Designing a nanobody against a bacterial DUF3135 domain-containing protein

A helical surface that mixes acidic, basic and nonpolar side chains poses an awkward chemical problem. A binder has to cover the greasy parts while leaving each nearby charge either a partner or access to water. Our target, a bacterial DUF3135 domain-containing protein, offers such a surface, and our binder is a 123-residue nanobody. All structures and outcomes here are model predictions, and none is a laboratory measurement.

Target sequence: MQPHTKRQFSPDELSERARRHAMKSRENLQVASRLLELFPQILRSLKKSVSGKGARADREALIHPEYQSKVDQYIQVLGEGLEARIQFETHRMMLQAMQSQNAFHRVLQQKRFSNNPLK

Starting nanobody: QVQLQESGGGLVQAGGSLRLSCTASGRTSSIKIMGWFRQAPGKEREFVATVLLRVDLTDYADSVKGRFTISRDNAKNTVYLQMNSLKPEDTAVYYCAASRRLLNMTPETADYWGQGTQVTVSS

Predicted complex (target, then binder):
Amino acid sequence: MQPHTKRQFSPDELSERARRHAMKSRENLQVASRLLELFPQILRSLKKSVSGKGARADREALIHPEYQSKVDQYIQVLGEGLEARIQFETHRMMLQAMQSQNAFHRVLQQKRFSNNPLK
Amino acid sequence: QVQLQESGGGLVQAGGSLRLSCTASGRTSSIKIMGWFRQAPGKEREFVATVLLRVDLTDYADSVKGRFTISRDNAKNTVYLQMNSLKPEDTAVYYCAASRRLLNMTPETADYWGQGTQVTVSS
């Protein structure tokens, strides 16, 4: 842990941050799913554009810069989605911990009011 | 709050080519998919091509694969439809469409539409 870190978010800030991370994670999954569905079509198109047939055309399509660029995009989108999921879970756990502390403080305040009639 | 403006339609002989453009303006950062639909007289509006803007992932109707190419200019919020080897059957009003959703765009799910541009292919 670095000696100077941000330590406090309000419950509203944590909730909003969690929401943004959840939305980013879902969007990335949707984009990744769209890319994955179209890889066979991309490969078929590239096989038609290269010389040769059979296993040679298959290999040349797989190493083609256009295909590799789409694979790189897919990996990047998945990685960003995983990171967003981790951030969502982190913020959600922080919010849960804060809510537990707030519930505890409410119980203590109720006991103070019950035991201290001078309030 | 997105405006779509098409251009590039016209009259062309069979076998010829046309290039359509669609420029988006306004709150364009919310747009996830742009694309083209077409409607011939007496027919329903039909899918032609789409591009998912984040990764430039394209999709085409079977009837235009190999002849039409959708592309975009990232800097200009503009998509293009290059139409080659045109046939009389391609005659239609071509509409630009955009969606804020990542689901497959249909005439019922598109959020924004252009005014349309006429493409006429003579035999």

Residues are numbered sequentially along each chain, without an antibody numbering scheme. At the start, the binder's CDR1 loop pairs Lys32 with target Glu27. In CDR2, Arg54 reaches target Asn28 and Glu80, while Val55 lies against target Val31 and Leu35. In CDR3, Leu102 covers target Glu27, Gln30 and Val31. Each mutant is made from, and compared with, the parent sequence, meaning the best design so far.

Mutant 1. L52P+L57Y changes two CDR2 leucines: Leu52 rests on target Arg34, and Leu57 on Arg34, Leu35 and Leu38. Computed binding goes up, and this becomes the parent sequence. Pro52 makes no lasting contact, while Tyr57 lies against target Val31, Leu35 and Gln73. The binder also shifts: its Arg54 gives up Asn28 and Glu80, meets Met23, and takes over the Glu27 salt bridge from Lys32. A broad ring may suit this partly nonpolar patch, and proline may stiffen the loop, but their contributions cannot be separated.

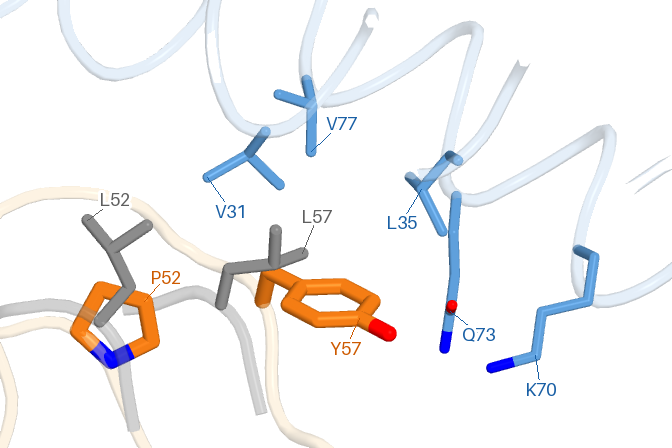
L52P+L57Y, with the old binder laid onto the new pose near target Val31, Leu35 and Gln73; old side chains are gray, new ones orange and target residues blue. These views use one predicted model apiece and draw its polar contacts as dashes; the discussion ignores those that don't recur across predictions.

Mutant 2. T58D puts a negative charge in CDR2, where Thr58 only grazes target Gln73. Computed binding goes down sharply, and the model cannot place the binder reliably. So slight a contact does not explain the loss; the charge or a change in loop shape may be responsible.

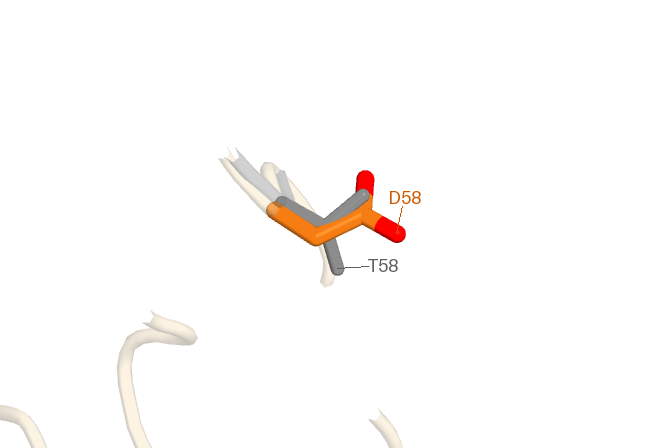
T58D laid onto the parent's pose, with no target residue close enough to draw.

Mutant 3. L102N replaces the CDR3 leucine covering target Glu27, Gln30 and Val31. The result is a large drop in computed binding, with no dependable pose. Asparagine is close to leucine in size, but its amide needs hydrogen bonds, so it is probably a poor cover for Val31 and the carbon stems of its neighbours.

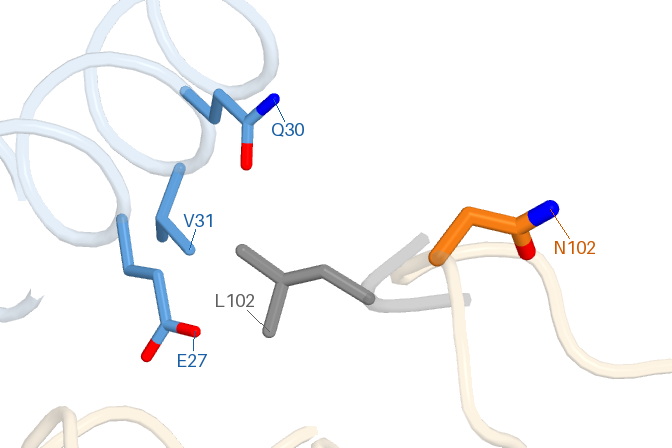
L102N laid onto the parent's pose, beside target Glu27, Gln30 and Val31.

Mutant 4. K32E reverses the charge of CDR1's Lys32, now at the fringe of target Glu27. Computed binding goes far down, and the pose becomes uncertain. Repulsion between the two glutamates is the likely cause, since charges interact even without close packing.

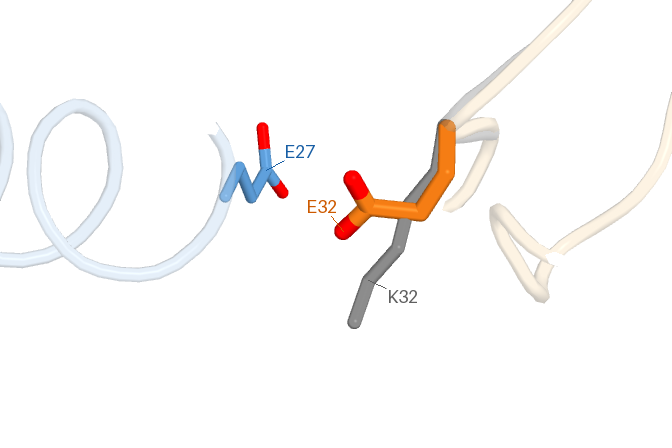
K32E laid onto the parent's pose, near target Glu27.

Mutant 5. D56R reverses a charge in CDR2, where Asp56 makes a backbone hydrogen bond with target Gln76 and sits near Glu80. Up goes computed binding, and the substitution joins the parent sequence. Arg56 keeps the hydrogen bond, lies along Gln76 and Glu80, and forms a salt bridge with the latter. Turning a repulsion into an attraction plausibly accounts for the gain.

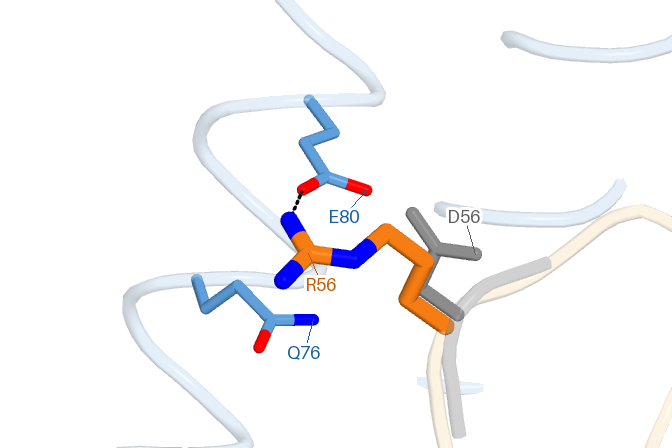
D56R, with target Gln76 and Glu80.

Mutant 6. R56T+L103V shortens both Arg56, the partner of target Gln76 and Glu80, and CDR3's Leu103, which rests on target Gln30 and Arg34. Computed binding goes down steeply, leaving no credible placement. Threonine cannot form a salt bridge and valine has less reach than leucine, so either substitution, or both, could be at fault.

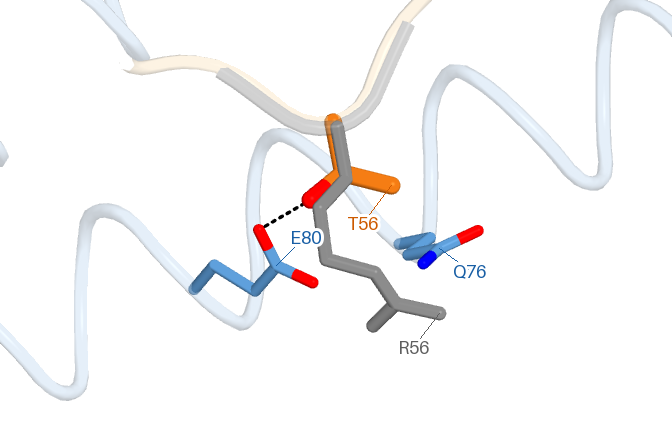
R56T, one substitution of the pair, with target Gln76 and Glu80.

Mutant 7. Y57F removes the hydroxyl from the ring lying against target Val31, Leu35 and Gln73. Computed binding stays about level, and the parent sequence keeps tyrosine. Phe57 touches the same residues. Elsewhere, binder Lys32 settles against Glu27, Arg54 gains a backbone hydrogen bond with Asn28, and Leu103 leaves Gln30. The ring appears to matter more than its hydroxyl.

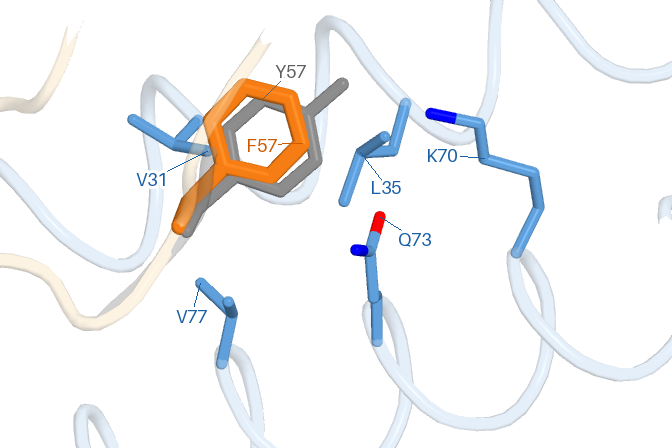
Y57F, with target Val31, Leu35, Lys70, Gln73 and Val77.

Mutant 8. V55T swaps a methyl for a hydroxyl on CDR2's Val55, which nestles among target Glu27, Asn28, Val31 and Val77. Computed binding goes down heavily, and no trustworthy pose emerges. Because the two side chains have nearly the same shape, the likely cost is burying a polar group against the target's valines.

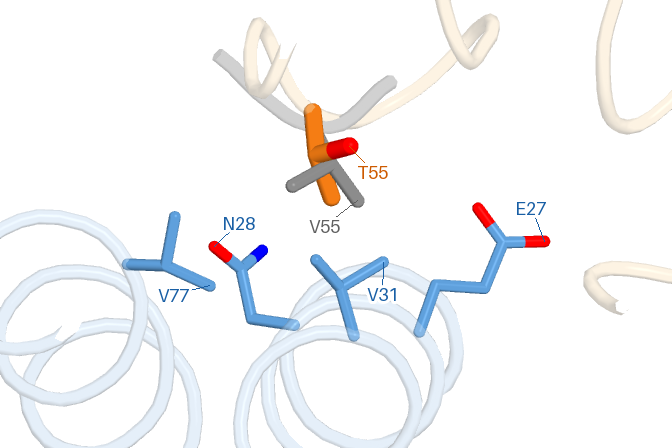
V55T laid onto the parent's pose, among target Glu27, Asn28, Val31 and Val77.

Mutant 9. V55W+L103I enlarges that same valine and moves the branch point of Leu103, the neighbour of target Gln30 and Arg34. This pair sends computed binding far down, with the binder's position unresolved. Tryptophan is probably too bulky for the space between Val31 and Val77, though the isoleucine may contribute.

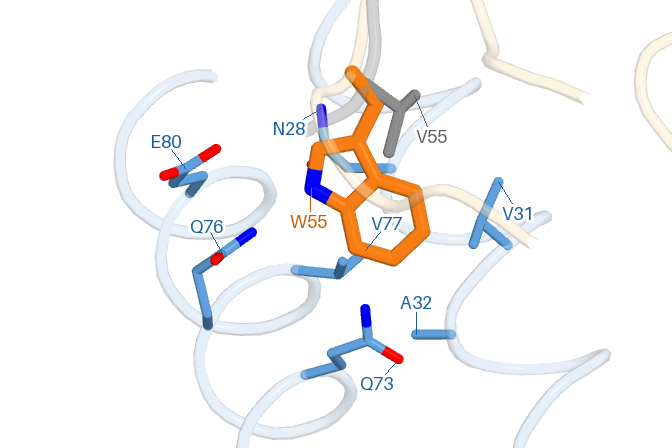
V55W laid onto the parent's pose, with nearby target residues including Asn28, Val31, Val77 and Glu80.

Mutant 10. Y57E+L103Y makes position 57 acidic, beside target Val31, Leu35 and Gln73, and position 103 aromatic, beside target Gln30 and Arg34. Computed binding goes down by a wide margin, and the model finds no convincing arrangement. A carboxylate should suit the nonpolar patch poorly, and tyrosine might crowd Arg34, but neither effect is isolated.

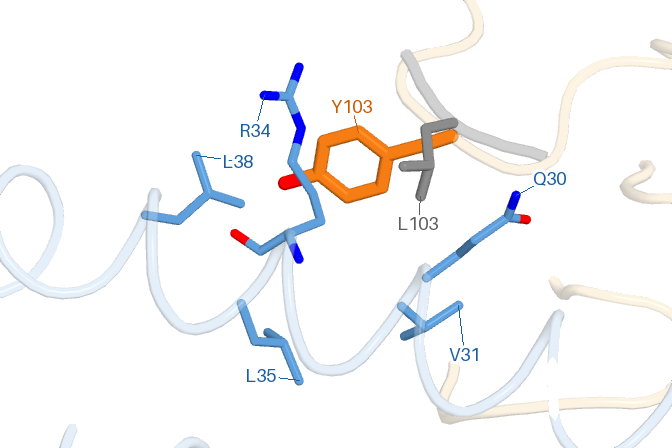
L103Y laid onto the parent's pose, with target Gln30, Val31, Arg34, Leu35 and Leu38.

Mutant 11. V55N introduces an amide where Val55 meets target Glu27, Asn28, Val31 and Val77. There is a steep fall in computed binding and no reliable pose. As with threonine, the polar neighbours apparently cannot compensate for lost nonpolar contact with the valines.

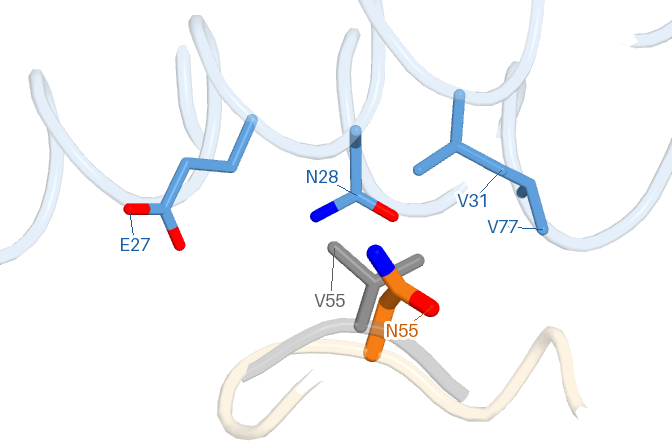
V55N laid onto the parent's pose, among target Glu27, Asn28, Val31 and Val77.

Mutant 12. R56V alone replaces the arginine that engages target Gln76 and Glu80. Computed binding goes a long way down. Val56 still touches Gln76, but the backbone hydrogen bond and all contact with Glu80 disappear. This suggests that arginine's reach and positive charge do more than merely relieve the original repulsion.

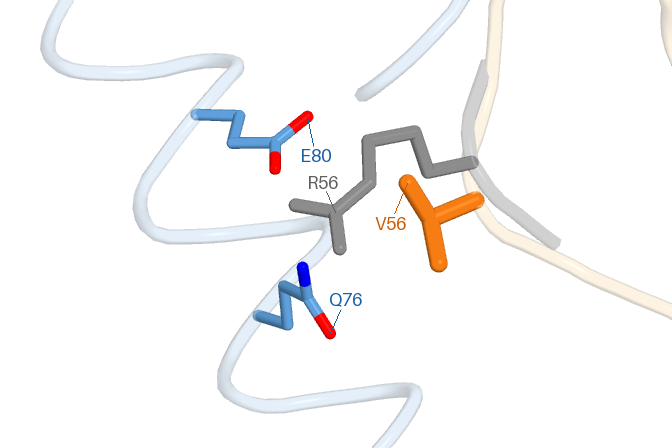
R56V, with target Gln76 and Glu80.

Mutant 13. N104P places proline in CDR3, where Asn104 just brushes target Arg34. Computed binding is essentially unchanged, so the parent sequence stands. Pro104 is equally peripheral, and binder Leu103 loses contact with Gln30. The loop seems to tolerate proline here without profiting from it.

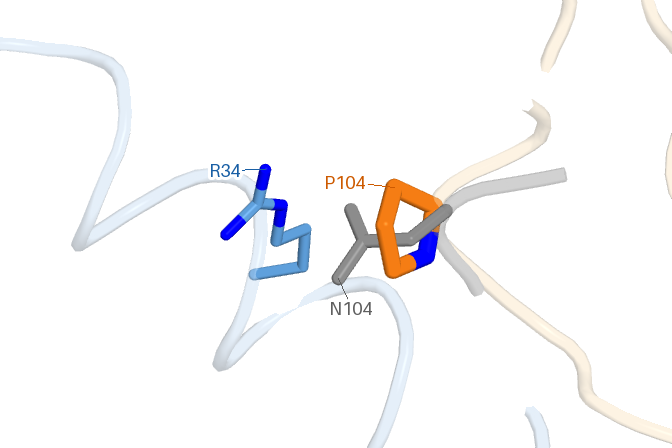
N104P, near target Arg34.

Mutant 14. L102V shortens the leucine over target Glu27, Gln30 and Val31. Computed binding goes down, though less than with asparagine. Val102 reaches only Gln30, and binder Asp62 now lies near the like-charged target Glu66. Together, the two mutants suggest that position 102 needs both nonpolar character and length.

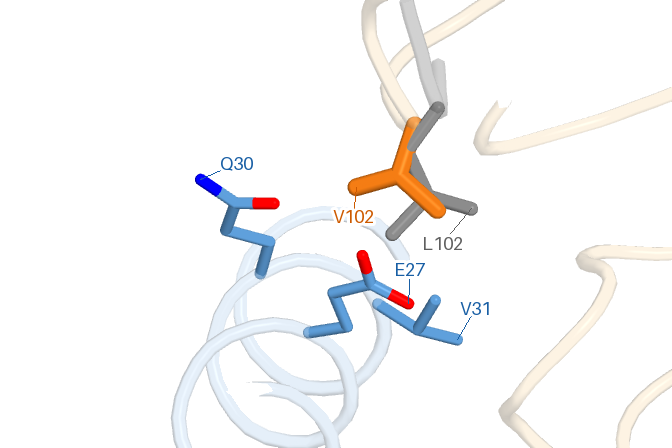
L102V, with target Glu27, Gln30 and Val31.

Mutant 15. D59T removes a negative charge from CDR2, where Asp59 has only a glancing contact with target Lys70. With this substitution computed binding goes up, giving a new parent sequence. Thr59 has no persistent target contact, but binder Lys32 now rests on Glu27, and Arg54 gains packing against Lys24 and a backbone hydrogen bond with Asn28. The benefit may be indirect. The contacts do not fully explain it, since Y57F makes some of the same gains without improvement.

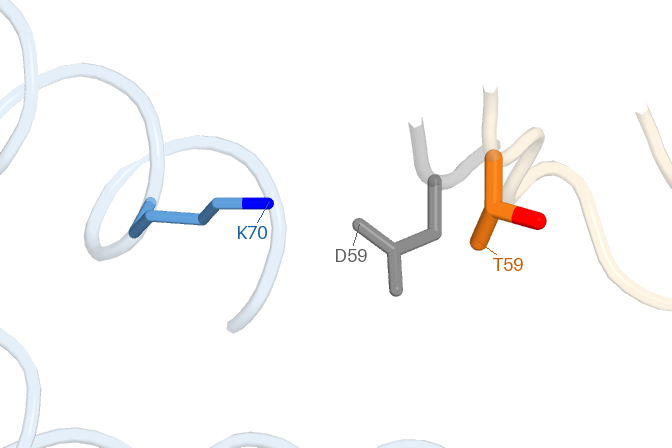
D59T, near target Lys70.

Mutant 16. V55Y puts a phenol ring in place of the valine among target Glu27, Asn28, Val31 and Val77. Computed binding goes down drastically, and the model settles on no firm pose. With the threonine and asparagine results, this points to a snug site that accepts neither added bulk nor polarity.

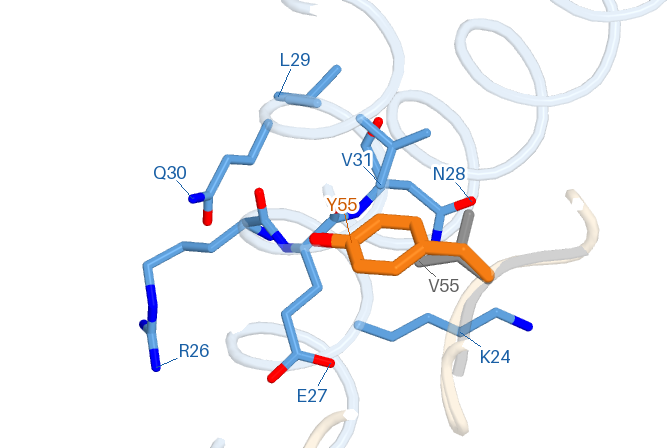
V55Y laid onto the parent's pose, with nearby target residues including Lys24, Glu27, Asn28 and Val31.

The best design is mutant 15, carrying L52P+D56R+L57Y+D59T. Its computed binding is far above that of the start, and its interface is modelled with confidence.

Final nanobody: QVQLQESGGGLVQAGGSLRLSCTASGRTSSIKIMGWFRQAPGKEREFVATVPLRVRYTTYADSVKGRFTISRDNAKNTVYLQMNSLKPEDTAVYYCAASRRLLNMTPETADYWGQGTQVTVSS

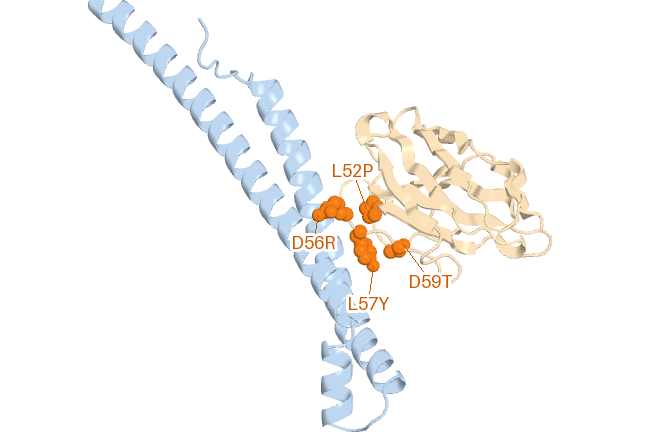
The final complex, with the target pale blue, the binder pale orange and the side chains that differ from the start as orange spheres.

The predictions favor a nonpolar centre around target Val31. On the binder, that means a compact valine at 55 between Val31 and Val77, an aromatic ring at 57 against Val31, Leu35 and Gln73, and leucine at 102 reaching Glu27, Gln30 and Val31. Leu103 covers Gln30 and Arg34, although it is never varied alone.

Around this centre, the predictions favor positive charges facing the target's glutamates: binder Arg56 at Glu80, and Lys32 with Arg54 at Glu27. Arg54 also contacts Met23, Lys24 and Asn28, but no substitution tests it.

They disfavor polar or bulky residues at binder position 55, a polar or shorter one at 102, and a short neutral one at 56. Acidic residues fare worse than the alternatives at 32, 56, 58 and 59, so even positions with little direct contact deserve care before a negative charge is placed there.